# A nanobody against an actinomycete N-acetyltransferase domain

The target is an N-acetyltransferase domain-containing protein from Actinomycetes.

Target sequence: MADVTVQDDPAQSRYDALLGGGLAGFAAYRLQPDAVVFTHTEVDPAFEGQGIGGALARGALDDVRARGLAVVPLCPFIRAWIERHPDYADLVRS

Starting nanobody: QVQLVESGGGLVQVGGSLRLSCVVSGSISSDYVIGWYRQAPGKRREMVADIYLETDTDYAGSVKGRFTISRDNAKKTSYLQMNNVKPEDTGVYYCRLASFYDYWGQGTQVTVSS

Computed backbone of the complex, before any changes:
Amino acid sequence: MADVTVQDDPAQSRYDALLGGGLAGFAAYRLQPDAVVFTHTEVDPAFEGQGIGGALARGALDDVRARGLAVVPLCPFIRAWIERHPDYADLVRS
Amino acid sequence: QVQLVESGGGLVQVGGSLRLSCVVSGSISSDYVIGWYRQAPGKRREMVADIYLETDTDYAGSVKGRFTISRDNAKKTSYLQMNNVKPEDTGVYYCRLASFYDYWGQGTQVTVSS
């Protein structure tokens, strides 16, 4: 597994995935008072096959949990991720 | 653009085996979840199995130990190996790819006969 760092970038309303200091992908969001609404996820094609999307999902969802917020997974990738990782299911707001 | 083509469906006897294939065509970044759903007549479409990368798999409880999902990223193909099939496995099997968008195949019929 590559050393991927996932960081919130509130100025751009997204979580960034960094690999070797370079931006490998991001998960865009909009904020609501009690939830993070994930709208879409992009992974740079140069980084495909390295698990960037999964690292983004894990890192972003862990951070949202740490903040005590819920998740609205409009992004199909994040939604599918949660479906297959049920320990994140408690974050989802209907 | 992105298309999913299922193959391998058909008639199989109870206790038998069948292998489904889903080929992904078109330009798409490789970080996606791909898997299989099925729908029996009069029932909702249900998840059967999905996979992220080559080793991160999930299965419906009803198929664990009997079905195996795998994926060949070089060929952009997902496989569902169905072993020890039961009558309740009958249905239309759909390939699903979840990335920036949800993509669905047209479905392939699996019929389990006694």

The site spans helical residues I52–G54, P76, F77, R79–W81, E83 and R84, strand residues H40–V43, and loop residues E48 and G51. Nanobody numbering is sequential, not an antibody scheme. All structures and outcomes here are computed, so real binding may differ.

Every mutation is in the nanobody. Each mutant is made from and compared with the working design, the best so far.

## Around the target's charged side chains

In CDR2, D50 rests on the target's R84 and forms a salt bridge with it, while F100 in CDR3 lies against the target's H40. What's the verdict on D50W+F100Y?

Unfavourable, with weaker predicted binding. The model cannot place this mutant reliably. Trading a salt bridge for a bulky ring is a plausible cause, but the two mutations cannot be judged separately.

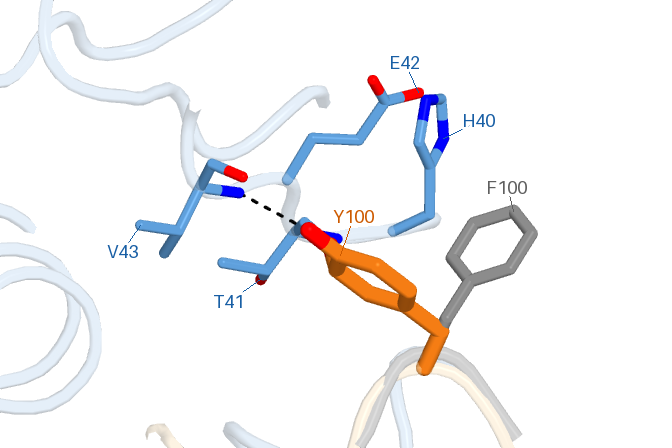
F100Y near the target's H40–V43, with the old side chain gray, the new one orange and target residues blue. Dashes in these pictures mark polar contacts in a single prediction; the text follows the consensus of the predictions, so the two can differ.

R96 in CDR3 pairs with the target's E83 but sits near the like-charged R79. If R96E were the only change, would binding stay the same?

No, it is predicted to decrease, and no dependable pose emerges. Repulsion from E83 probably outweighs any attraction to R79.

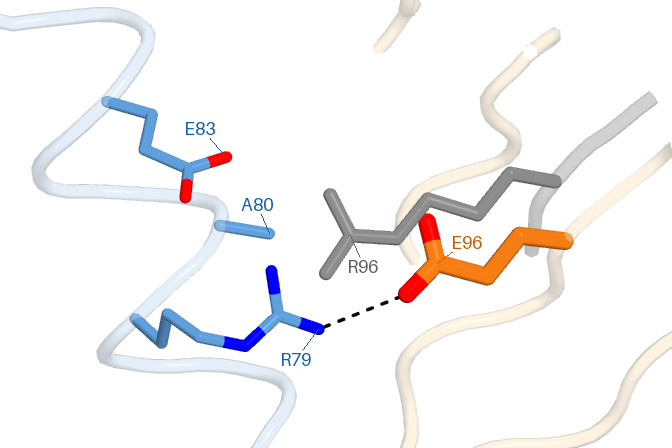
R96E near the target's R79, A80 and E83.

D58 in CDR2 only grazes the target's E83 and R84. Does D58N give tighter, looser or the same binding?

Tighter, by prediction, and this mutant becomes the working design. N58 settles against R84 as the nanobody's D56 stops packing there, while L53 and F100 gain contact with the target's G49 and E42, respectively. A neutral amide may ease the crowding of negative charge near E83.

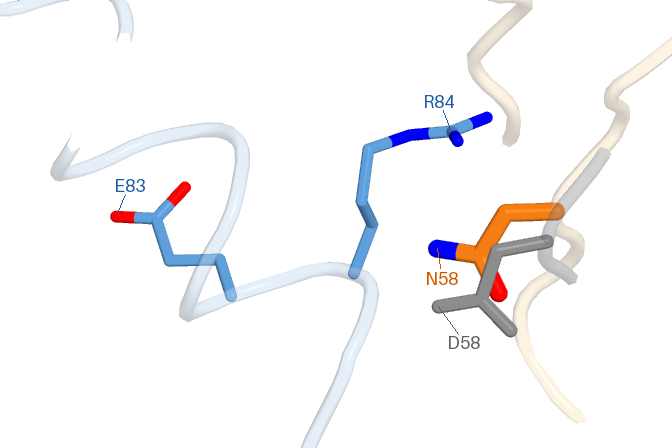
D58N near the target's E83 and R84.

## CDR2, from the glycines to R84

L53 lies on the target's G49 and G51. How does L53F affect recognition?

Predicted recognition suffers. The ring touches the same glycines, so the contacts do not explain the loss.

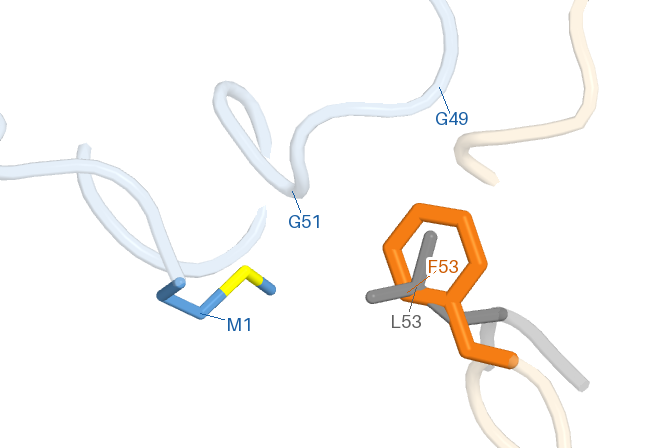
L53F near the target's G49 and G51.

Y52 packs against the target's G54, F77 and W81 and hydrogen-bonds to the G54 backbone. D56 holds R84 through a salt bridge and a backbone hydrogen bond. How does Y52D+D56K fare?

It fares far worse in the prediction, with no reliable placement. Losing the aromatic ring and putting a positive charge beside R84 could each be costly, though neither is tested alone.

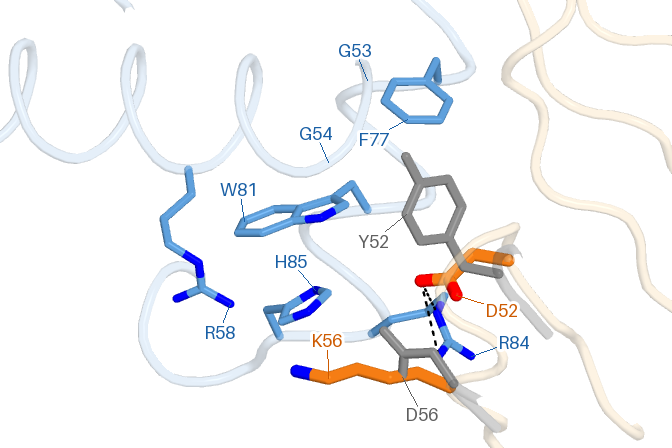
Y52D+D56K near the target's G53, G54, F77, W81 and R84.

D50 still forms its salt bridge with the target's R84. Is D50Q likely to hurt the interaction?

Yes, it is expected to hurt badly. Q50 packs on A80 and R84 and hydrogen-bonds to E83 and R84, and the nanobody's S30 and D31 add contacts. However, Y52 loses the target's W81, and D56 loses its backbone bond to R84. The new contacts apparently cannot make up for these losses and the missing charge pair.

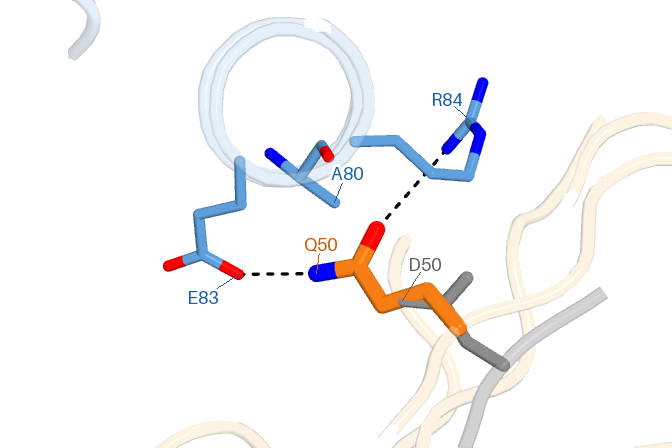
D50Q near the target's A80, E83 and R84.

## The helix face from F77 to R84

V33 in CDR1 sits against the target's F77, A80 and R84. What's the verdict on V33I?

Favourable: predicted binding improves, and I33 joins N58 in the working design. Isoleucine keeps those contacts and also reaches W81, suggesting that its extra carbon fills spare room on this largely nonpolar patch.

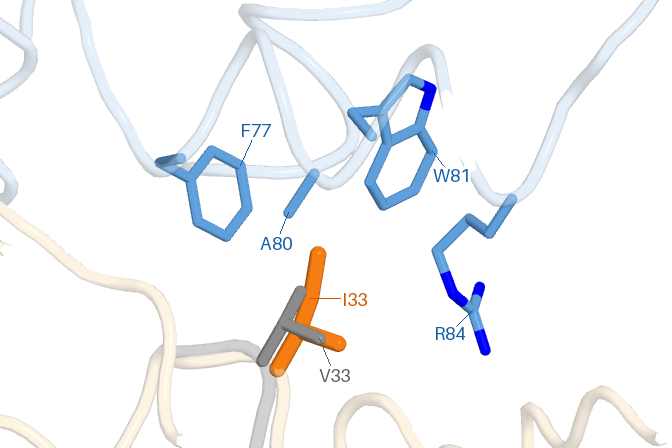
V33I near the target's F77, A80, W81 and R84.

I33 covers that patch, while F100 now only brushes the target's T41 and P76. With I33V+F100L, would binding stay the same?

No, modelled binding decreases. V33 gives up W81, and L100 rests on H40. The reversal at 33 probably contributes, given the previous result, while leucine's own effect is unknown.

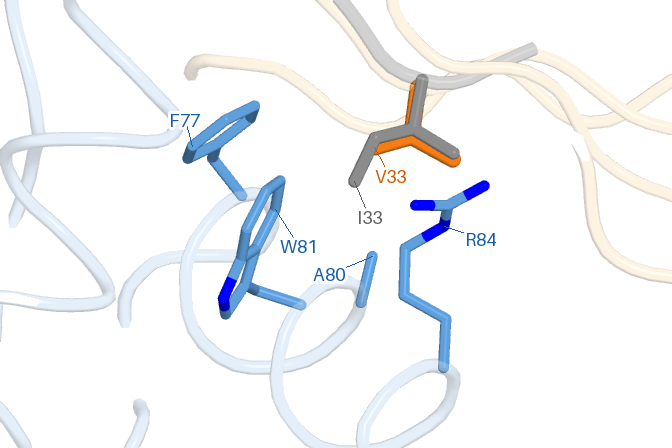
I33V near the target's F77, A80, W81 and R84.

I33 touches the target's F77, A80, W81 and R84. Would its isomer, in I33L, bind tighter, looser or the same?

Looser, the model predicts. Leucine touches the same residues, so the difference may lie in shape: isoleucine branches nearer the backbone and could fit more snugly.

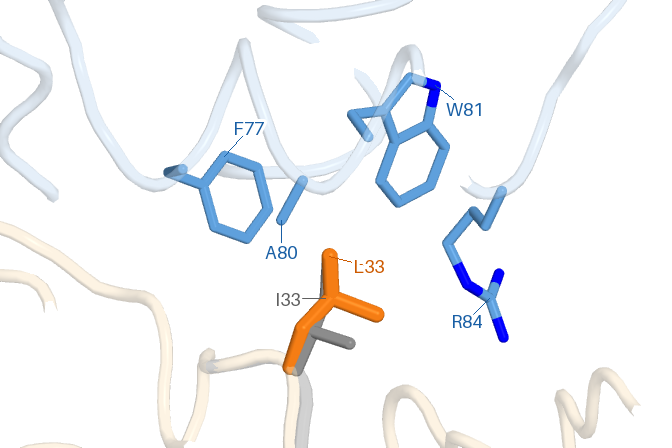
I33L near the target's F77, A80, W81 and R84.

I51 in CDR2 makes only glancing contact with the target's R84. What does I51D do to recognition?

Predicted recognition looks essentially the same, and the mutation is not kept. D51 is just as marginal and forms no salt bridge, while L53 loses the target's G51. A complementary charge seems of little use without the reach to pair.

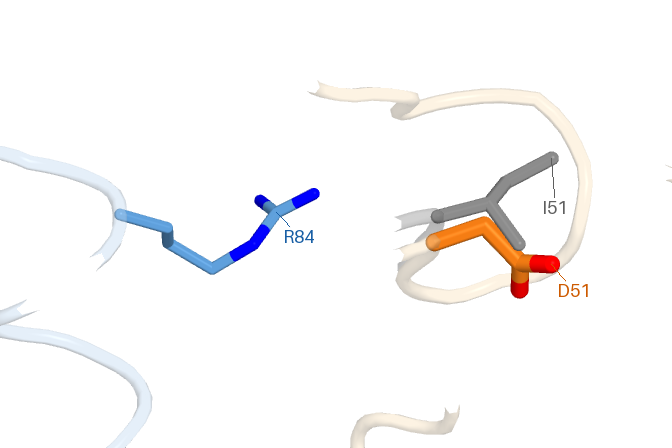
I51D near the target's R84.

Back on the target's F77, A80, W81 and R84, where I33 packs, how does I33W fare?

It is predicted to fare far worse, and the complex has no convincing pose. Tryptophan is probably too large for the space.

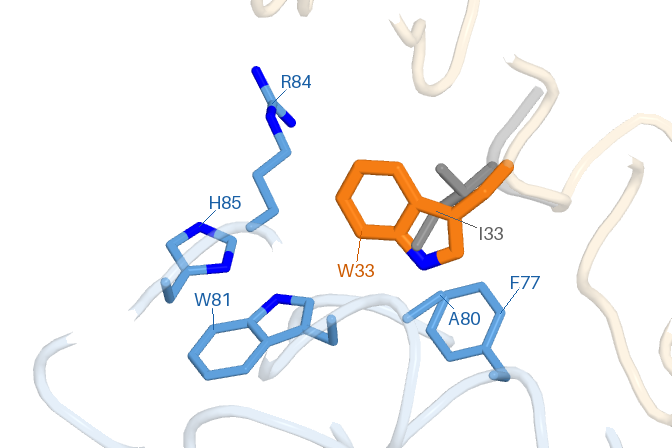
I33W near the target's F77, A80, W81 and R84.

## Across the site, from the E48 loop to the helix and strand

L53 rests on the target's G49 and G51. Is L53H likely to hurt?

Yes, the model expects it to. Histidine keeps both contacts and even adds a hydrogen bond to the G51 backbone. As with phenylalanine, a rigid ring may suit this spot less well than leucine does.

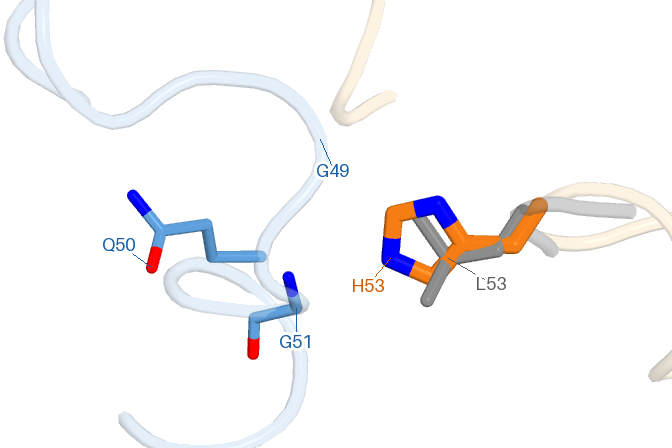
L53H near the target's G49, Q50 and G51.

Y32 in CDR1 hardly meets the target's F77. What's the verdict on Y32F?

Neutral: predicted binding is about unchanged, and Y32 stays. F32 is equally peripheral, so the hydroxyl probably contributes little.

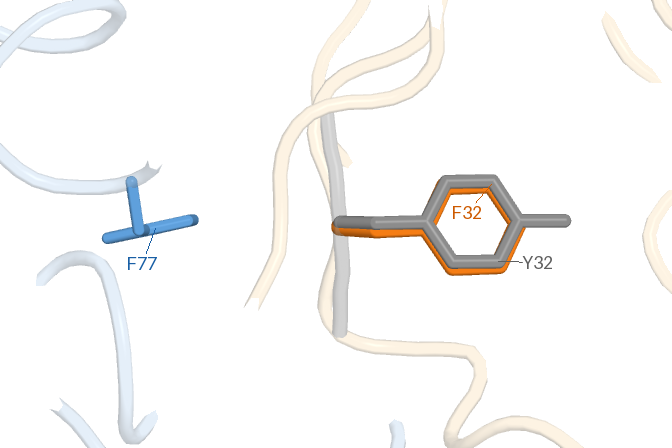
Y32F near the target's F77.

I33 offers the target's F77, A80, W81 and R84 a purely nonpolar surface. Would binding stay the same with I33Q?

No, it is predicted to fall sharply. Glutamine keeps those contacts and hydrogen-bonds to the backbone of F77 and W81. Those bonds probably do not repay the cost of taking an amide out of water and losing isoleucine's fit.

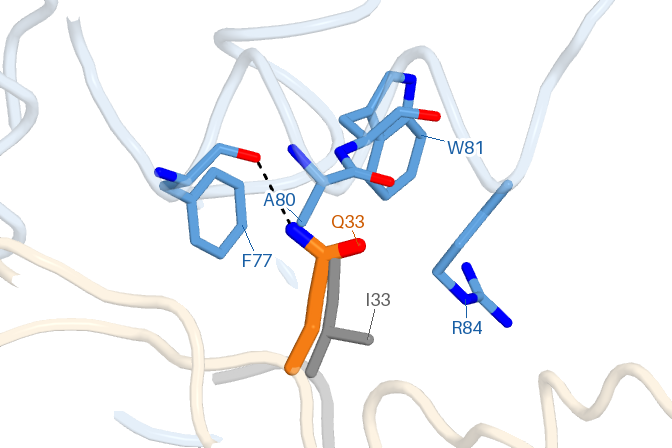
I33Q near the target's F77, A80, W81 and R84.

I28 in CDR1 just skims the target's E48. Is I28V tighter, looser or the same?

About the same in the model, so it is not adopted. V28 has no lasting target contact, and S30 loses its backbone hydrogen bond to E48. This edge seems to tolerate small shifts.

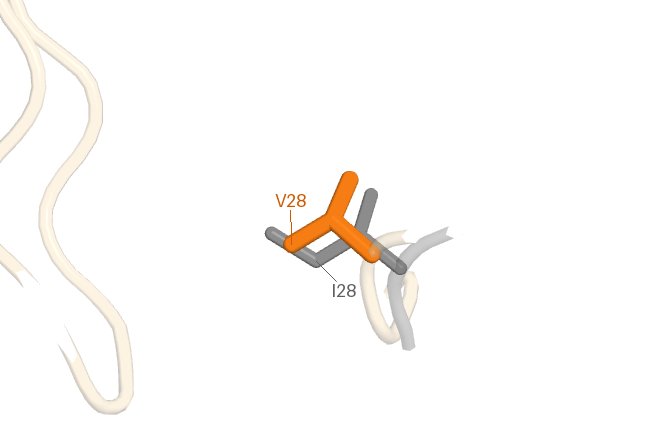
I28V, with no target residue close enough to be drawn.

S30 in CDR1 makes a backbone hydrogen bond to the target's E48, and F100 has only faint contact with T41 and P76. How does S30D+F100Q affect recognition?

Predicted recognition improves, and both mutations enter the working design. D30 keeps the backbone bond despite bringing a like charge near E48. Q100 packs on H40 and E42, while L53 loses the target's G49. Glutamine may suit these polar strand residues, but neither mutation can be credited alone.

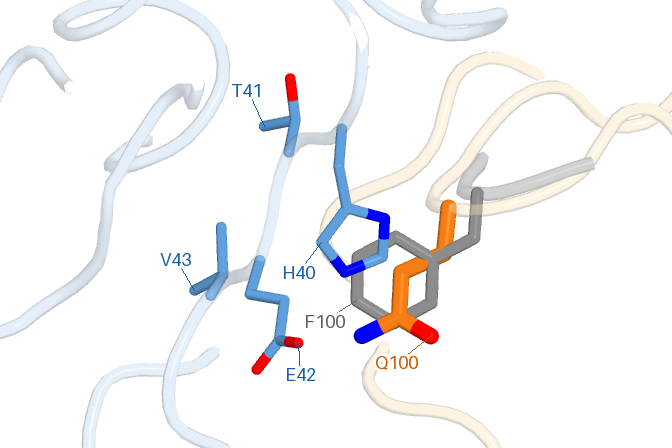
F100Q near the target's H40–V43.

## What the target wants from a binder

The best design carries S30D+V33I+D58N+F100Q. It is predicted to bind far better than the starting nanobody, with a confidently modelled interface.

Final nanobody: QVQLVESGGGLVQVGGSLRLSCVVSGSISDDYIIGWYRQAPGKRREMVADIYLETDTNYAGSVKGRFTISRDNAKKTSYLQMNNVKPEDTGVYYCRLASQYDYWGQGTQVTVSS

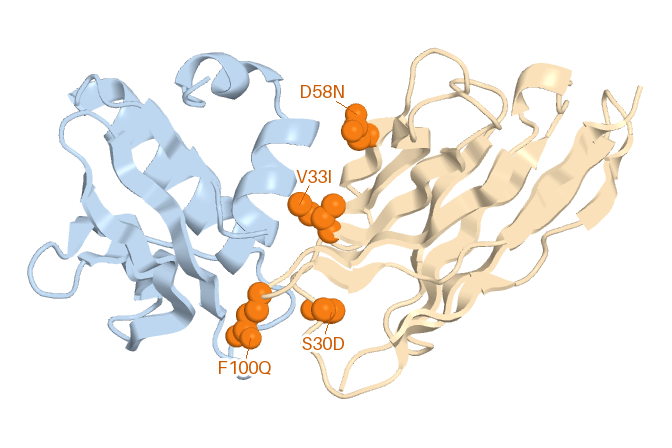
The whole final complex, with the target pale blue, the nanobody pale orange and side chains that differ from the start as orange spheres.

The predictions favor a snug nonpolar core on the target's F77, A80 and W81. At nanobody position 33, isoleucine beats valine and leucine and far outdoes tryptophan and glutamine. Aromatic Y52 shares this surface, and leucine at 53 is preferred to either ring tried against the target's glycines.

Around that core, they favor keeping the salt bridges: D50 and D56 with the target's R84, R96 with E83, and the untested D102 with R79. Position 58 does better with neutral asparagine than with aspartate. D30 and Q100 are supported only as a pair, while the changes tried at 28, 32 and 51 matter little.

The predictions argue against reversing paired charges, overfilling position 33, and trading a salt bridge or nonpolar fit for extra hydrogen bonds.